# Designing a minibinder for a STAS domain-containing protein from Flavobacteriaceae

Target sequence: MALQISECRGVFSVHGSLHSGNAAILRQHLSAYFVPQKPIILNLGRVKSIDRQASLVLSQLHAFALRKNILLSIIGKENQEILPVMQASKTSYILSNDHF

Starting binder sequence: SRMKAKLGKKAKKRVKKNLKRLKKIIARAAKYGADGTTLAIIDLVDFIVKNADKGVKKAEKNGPTAASLLLIYRQLNKADNMLTFLEAN

In silico complex, binder last:
Amino acid sequence: MALQISECRGVFSVHGSLHSGNAAILRQHLSAYFVPQKPIILNLGRVKSIDRQASLVLSQLHAFALRKNILLSIIGKENQEILPVMQASKTSYILSNDHF
Amino acid sequence: SRMKAKLGKKAKKRVKKNLKRLKKIIARAAKYGADGTTLAIIDLVDFIVKNADKGVKKAEKNGPTAASLLLIYRQLNKADNMLTFLEAN
Repeated sequence: MALQISECRGVFSVHGSLHSGNAAILRQHLSAYFVPQKPIILNLGRVKSIDRQASLVLSQLHAFALRKNILLSIIGKENQEILPVMQASKTSYILSNDHF
Repeated sequence: SRMKAKLGKKAKKRVKKNLKRLKKIIARAAKYGADGTTLAIIDLVDFIVKNADKGVKKAEKNGPTAASLLLIYRQLNKADNMLTFLEAN
């Protein structure tokens, strides 16, 4: 399933599959919106699948945002299509219940 | 204001608690070893907790603002989540 990204007022909703071939596209697209003090939400609730490499790319993006004081929240902890893979890759710590 | 002072005081207590949690995790990693992924998460938590600590100290000296408290509490919430993950793994 092809990756689709929609955005509304700082909320980026991702559909389809995340994998090593397209994770960098998501990172590049999202990071272009990184502005200090501006909340950004990455919503993974509708993602159909994620592989290990894509979960690592997301963890790197999460660390980058934290070090730059970007208000990034990654949500989707209840999405059973991604949570087991992220738990197995030790990246589930990046998922938040927080809302802006 | 009084509300901001209360929130600053609560944030200080959370920083102290998270520093103790981090110290225990670092000691465990030093004693038993840790893989590269765990060490990277530890490094990130150390960065965030220390920044929250700096923010609390600045707020005590200069008075807390809404913006400074927002940043501190977001940092503490992120640290809590990562520390809980490290403690469970």

All structures and binding effects here are computed predictions, not experimental measurements.

## 1. Positions 43 and 85

Problem: Judge the binder variant with Asp43 to Lys and Phe85 to Ser: does predicted binding drop?

Solution: Yes, sharply, and no reliable complex is modelled. In the starting binder, our first template, Asp43 forms a salt bridge with target Arg67, while Phe85 rests against target Lys90 and Tyr93. Lysine brings like charges together and serine removes an aromatic surface, so either could be responsible.

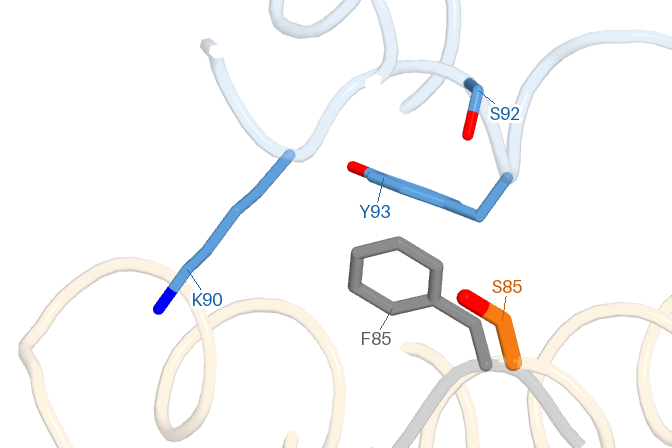
Phe85 to Ser, with the old side chain gray, the new one orange, and target Lys90, Ser92 and Tyr93 blue. Each close-up shows one of several predicted models, with close polar atoms joined by dashes; the discussion ignores those that don't recur across predictions.

## 2. Positions 43 and 81

Problem: Determine whether predicted binding rises after Asp43 to Tyr and Asn81 to Asp.

Solution: No, it falls. The salt bridge to target Arg67 disappears, as do the hydrogen bonds from binder Asn81 to the backbone of target Tyr93 and Leu95. Neither replacement finds a lasting partner, and both losses may matter.

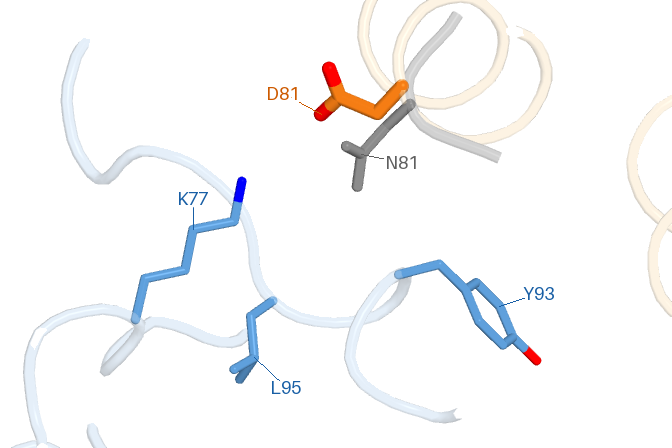
Asn81 to Asp, shown with target Lys77, Tyr93 and Leu95.

## 3. Positions 48 and 89

Problem: Would you keep or drop the variant with Ile48 to Val and Asn89 to Gln?

Solution: Keep it; predicted binding improves, and it becomes the template. The smaller valine still meets target Leu66, while Gln89, at the binder's end, now grazes target Lys90. Binder Asn81 loses its hydrogen bond to target Tyr93. These contacts do not explain the gain, and neither mutation can be credited alone.

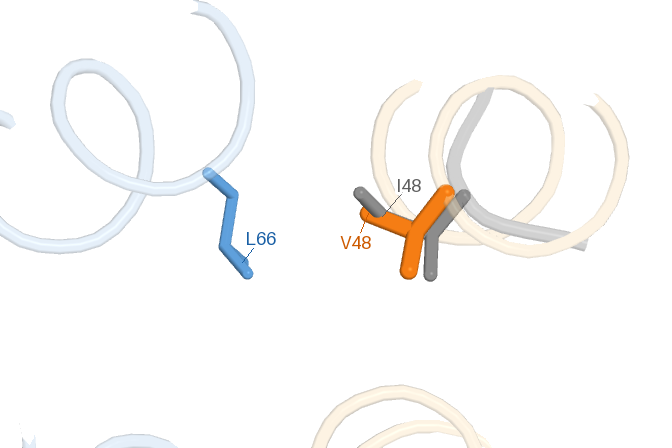
Ile48 to Val beside target Leu66.

## 4. Positions 44 and 78

Problem: Is Leu44 to Arg with Lys78 to Arg likely to strengthen binding?

Solution: No, it is predicted to weaken it greatly, leaving no dependable pose. Leu44, in the binder's second helix, covers target Ala63, Leu66 and Arg67. Lys78, in the third, lies against target Leu66 and hydrogen-bonds to target Ser73 and the Leu72 backbone. Burying a charge at 44 is a plausible cause, though the pair cannot establish that.

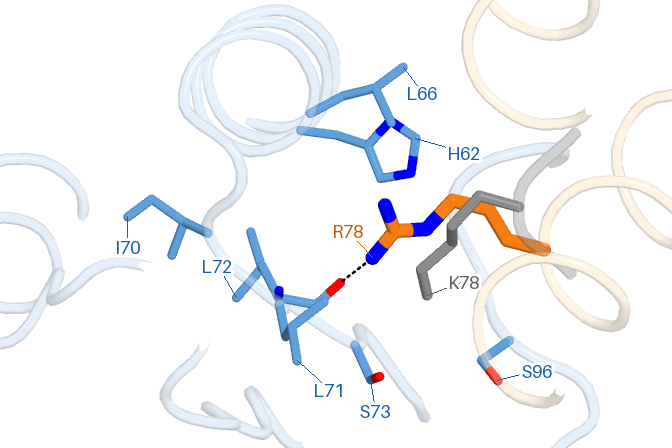
Lys78 to Arg, with target residues including Leu66, Leu72 and Ser73.

## 5. Position 44

Problem: Does Leu44 to Lys impair binding to the target?

Solution: Yes, predicted binding is severely impaired, and the binder cannot be placed with confidence. This single mutation isolates position 44. The largely nonpolar patch around target Ala63 and Leu66 probably suits a charge poorly, especially a positive one beside target Arg67.

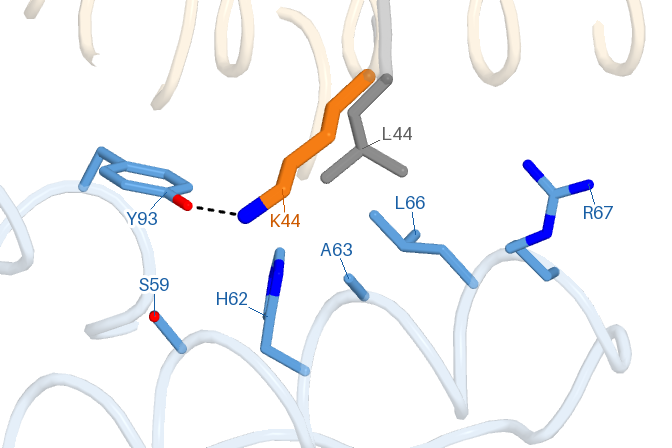
Leu44 to Lys, with target residues including Ala63, Leu66 and Arg67.

## 6. Position 74

Problem: Could Arg74 to Met give the binder a tighter hold?

Solution: Yes, a tighter hold is predicted, and Met74 joins the template. Arginine, in the third helix, touches target Leu71 and hydrogen-bonds to target Ser73. Methionine gives up that bond but nestles among target Leu66, Leu71 and Phe100. A flexible, uncharged side chain appears to suit this hydrophobic cluster better.

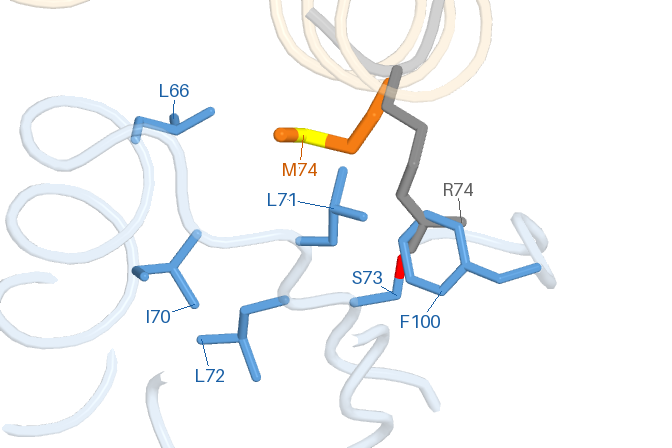
Arg74 to Met, with target residues including Leu66, Leu71, Ser73 and Phe100.

## 7. Positions 44 and 48

Problem: Judge the variant with Leu44 to Ile and Val48 to Leu: does predicted binding drop?

Solution: Yes, it drops. Ile44 retains target Ala63 but loses Leu66 and Arg67, while binder Leu48 still meets target Leu66. Isoleucine branches closer to the backbone than leucine, so shape may matter at 44, although extra bulk at 48 could also contribute.

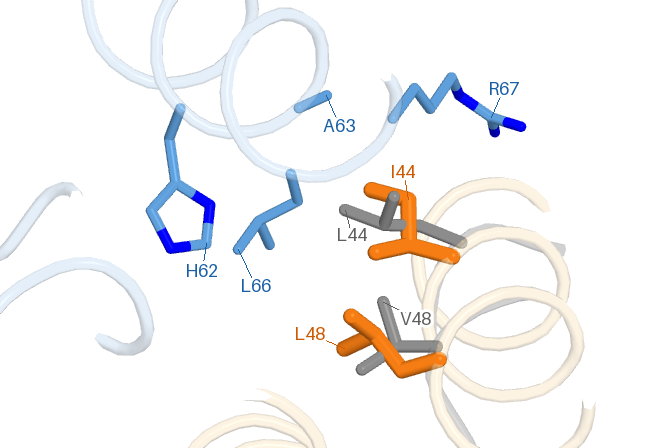
Leu44 to Ile and Val48 to Leu, with target His62, Ala63, Leu66 and Arg67.

## 8. Positions 47 and 78

Problem: Determine whether predicted binding rises after Phe47 to Met and Lys78 to Arg.

Solution: No, it stays about flat, and the template stands. Met47 keeps phenylalanine's contact with target Arg67 and adds Leu66. Arg78 gains a salt bridge to target Asp98 and a hydrogen bond to the target's Leu72 backbone. However, binder Asp43 and Leu44 both let go of Arg67, perhaps cancelling the gains.

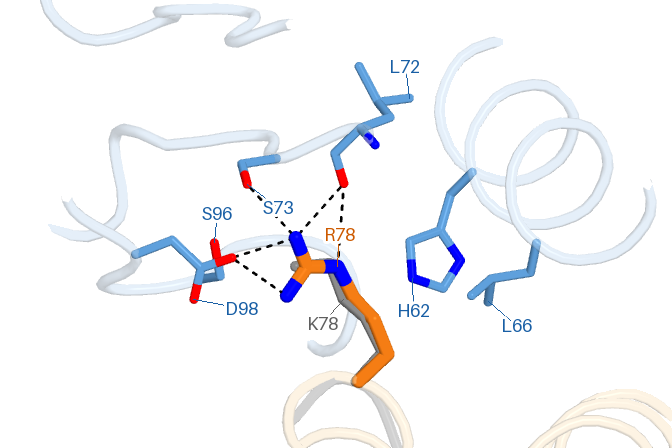
Lys78 to Arg, with target residues including Leu72, Ser73 and Asp98.

## 9. Position 48

Problem: Would you keep the Val48 to Phe variant or drop it?

Solution: Drop it; predicted binding suffers badly, and no convincing complex emerges. Valine already reaches target Leu66, so a rigid ring probably crowds this spot and keeps the helices from settling together.

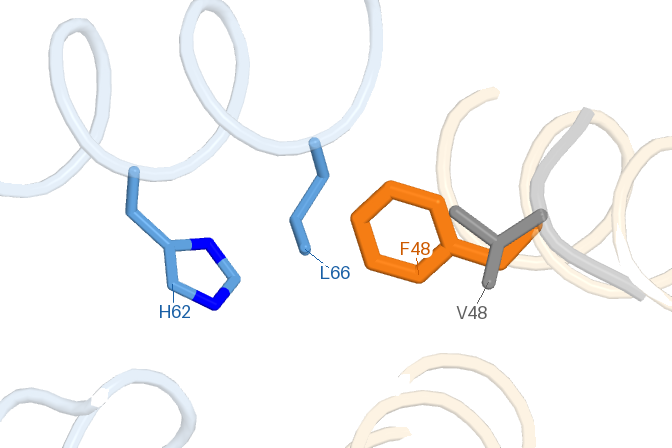
Val48 to Phe, with target His62 and Leu66.

## 10. Positions 81 and 82

Problem: Is Asn81 to Val with Met82 to Gln likely to strengthen binding?

Solution: No, much weaker binding is expected, with no trustworthy pose. In the template, Asn81 only brushes target Tyr93, Leu95 and Ser96, whereas Met82 lies against target His62 and Tyr93. Polar glutamine may suit those rings less well, and valine may strain the binder's helix.

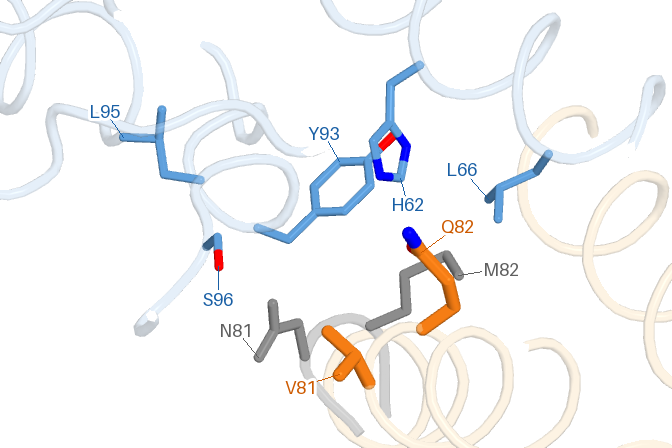
Asn81 to Val and Met82 to Gln, with target residues including His62, Tyr93 and Leu95.

## 11. Positions 43 and 44

Problem: Does Asp43 to Gly with Leu44 to Arg impair binding?

Solution: Yes, modelled binding is heavily impaired. Glycine removes the salt bridge to target Arg67 and may loosen the helix. Arg44 keeps target Ala63 and hydrogen-bonds to target Tyr93, but abandons Leu66 and Arg67. The new bond apparently cannot repay these losses.

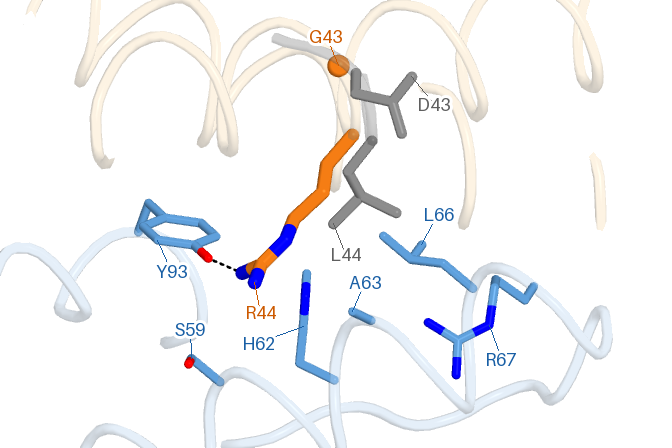
Asp43 to Gly and Leu44 to Arg, with target residues including Ala63, Arg67 and Tyr93.

## 12. Positions 44 and 78

Problem: Could Leu44 to Val with Lys78 to Thr give a tighter hold?

Solution: No, the predicted hold is looser. Val44 reaches only target Ala63, and Thr78 keeps target Leu66 but loses the hydrogen bond to target Ser73. Both side chains may be too short for their sites.

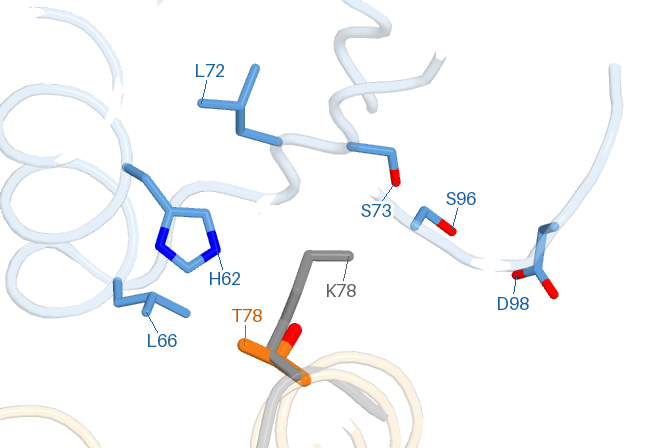
Lys78 to Thr, with target residues including Leu66 and Ser73.

## 13. Position 25

Problem: Judge the Ile25 to Val variant: does predicted binding drop?

Solution: No, it holds about steady, and the template keeps isoleucine. Position 25 lies in the binder's first helix, where neither side chain has a lasting target contact. That probably explains why trimming it matters little.

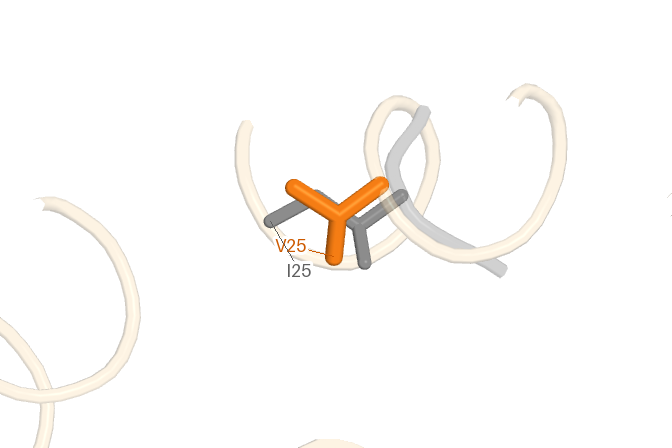
Ile25 to Val, with no target residue near enough to draw.

## 14. Positions 44 and 78

Problem: Determine whether predicted binding rises after Leu44 to Pro and Lys78 to Arg.

Solution: No, it falls steeply, and the binder's placement becomes uncertain. Proline lacks the backbone hydrogen a helix needs and may distort the stretch facing target Ala63, Leu66 and Arg67. Since Arg78 is tolerated in variant 8, proline is the likelier cause.

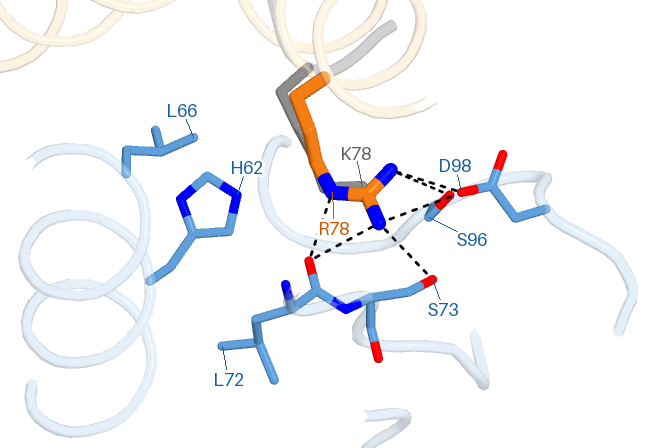
Lys78 to Arg, with target residues including Leu66, Ser73 and Asp98.

## 15. Positions 44 and 70

Problem: Would you keep or drop the variant with Leu44 to Gln and Leu70 to Val?

Solution: Drop it; computed binding suffers. Gln44 only skims target His62, Ala63, Leu66 and Tyr93, while binder position 70 touches target Leu71 with either side chain. Losing leucine's close nonpolar fit at 44 seems the better explanation.

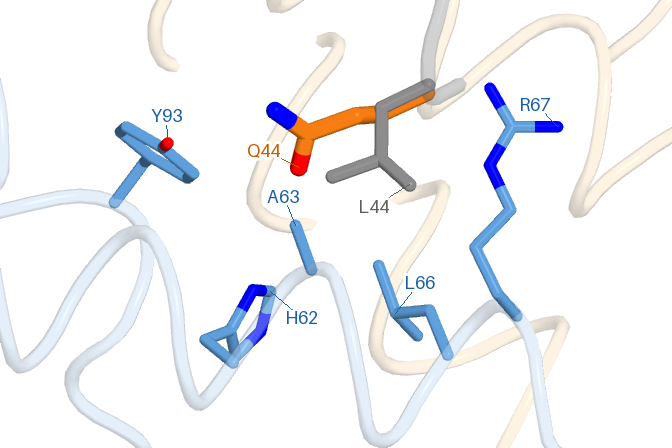
Leu44 to Gln, with target His62, Ala63, Leu66, Arg67 and Tyr93.

## 16. Positions 48 and 85

Problem: Is Val48 to Tyr with Phe85 to Glu likely to strengthen binding?

Solution: No, predicted binding is far weaker, without a credible pose. Tyrosine probably crowds target Leu66, echoing variant 9. Glutamate could in principle pair with target Lys90, but it sacrifices the ring that lies against that lysine and target Tyr93.

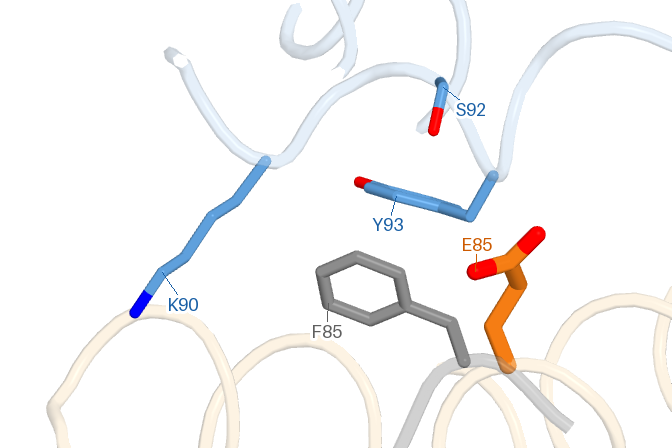
Phe85 to Glu, with target Lys90, Ser92 and Tyr93.

## 17. Positions 71 and 82

Problem: Does changing binder Leu71 to Trp and Met82 to Gln impair binding?

Solution: Yes, predicted binding is greatly impaired. Trp71 keeps leucine's contact with the target's own Leu71 but loses target Asn69, and Gln82 keeps target Tyr93 but loses His62. Both variants containing Gln82 fare poorly, suggesting a preference for methionine, though neither isolates it.

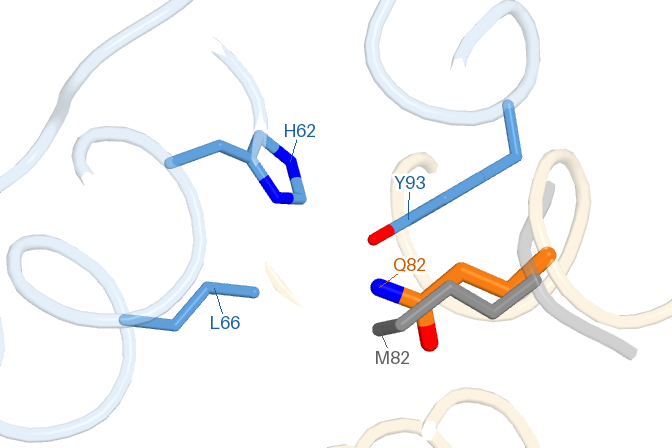
Met82 to Gln, with target His62, Leu66 and Tyr93.

## 18. Positions 67 and 74

Problem: Could Ala67 to Gln with Met74 to Trp give a tighter hold?

Solution: No, the modelled hold stays similar, so the template is unchanged. Where alanine hardly reaches target Gln37, glutamine leans on it and hydrogen-bonds to its backbone. Trp74 spreads over target Ala65, Leu66 and Asn69 through Leu72, bonding to the Leu72 backbone. It loses target Phe100, however, and binder Leu71 parts from target Leu71. A broader footprint need not improve a design.

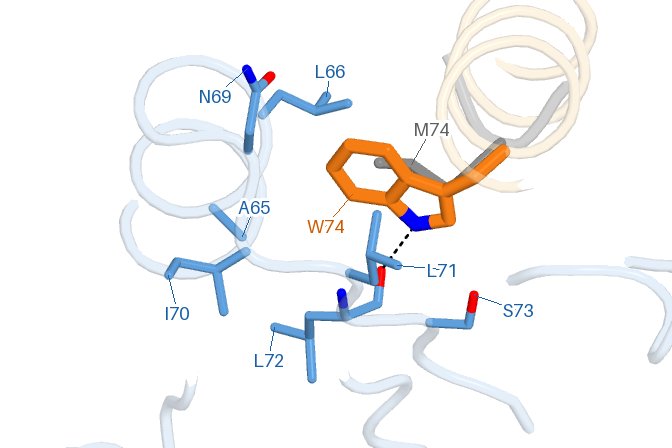
Met74 to Trp, with target residues including Leu66, Asn69, Leu71 and Leu72.

## 19. Positions 47 and 71

Problem: Judge the binder variant with Phe47 to Asp and Leu71 to Trp: does predicted binding drop?

Solution: Yes, by a wide margin. Asp47 trades aromatic packing against target Arg67 for a salt bridge. Trp71 still touches target Asn69 and Leu71, but binder Gln75 loses its hydrogen bond to Asn69, and binder Met74 leaves target Leu66. The missing ring, tryptophan's bulk or both may be responsible.

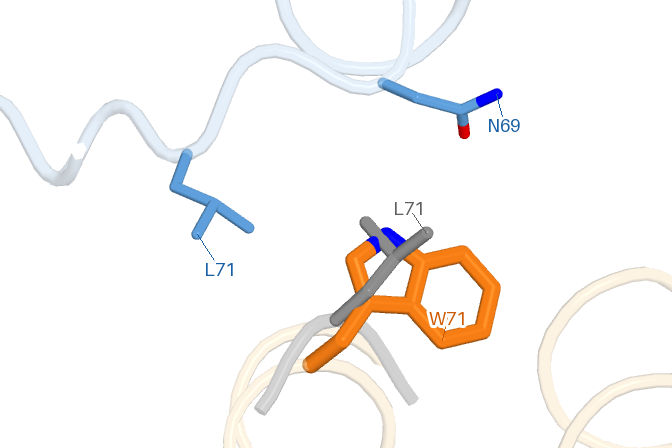
Binder Leu71 to Trp, with target Asn69 and Leu71.

## What this target wants from a binder

The best design is variant 6, which carries Ile48 to Val, Arg74 to Met and Asn89 to Gln. It is predicted to bind far better than the start, with a confidently modelled interface.

Final binder sequence: SRMKAKLGKKAKKRVKKNLKRLKKIIARAAKYGADGTTLAIIDLVDFVVKNADKGVKKAEKNGPTAASLLLIYMQLNKADNMLTFLEAQ

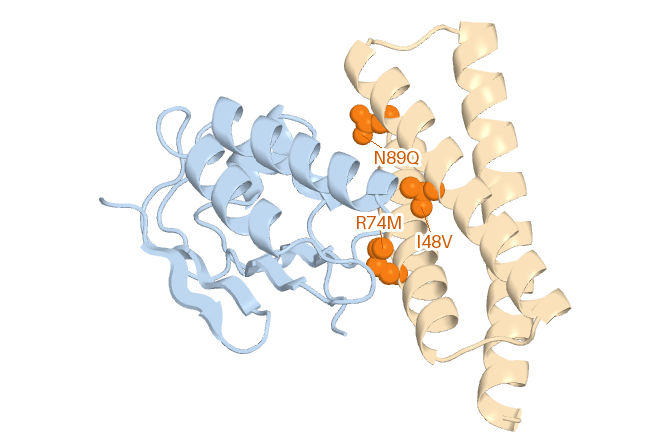
The final complex, with the target pale blue, the binder pale orange and side chains that differ from the start as orange spheres.

The predictions favor a close nonpolar fit around target Leu66, supplied by the binder's second and third helices. The clearest preferences are leucine at binder position 44, a small hydrophobic residue such as valine at 48, and methionine over arginine at 74, where tryptophan also seems tolerated.

Paired mutations give more tentative support to binder Phe47 against target Arg67, binder Leu71 against target Asn69 and Leu71, and binder Met82 and Phe85 around target Tyr93. They also favor an acid at 43 facing Arg67 and a long basic side chain at 78 reaching target Ser73. Binder Asp35 and Thr37 meet target Lys90, Ile41 meets target Tyr93, and Gln75 bonds to target Asn69, but no alternatives are tested there.

The predictions argue most directly against a positive charge at 44 and an aromatic ring at 48. Less certainly, they discourage proline, polar or beta-branched residues at 44, tryptophan at 71, and polar replacements at 47, 82 and 85, even when these offer a new hydrogen bond or salt bridge.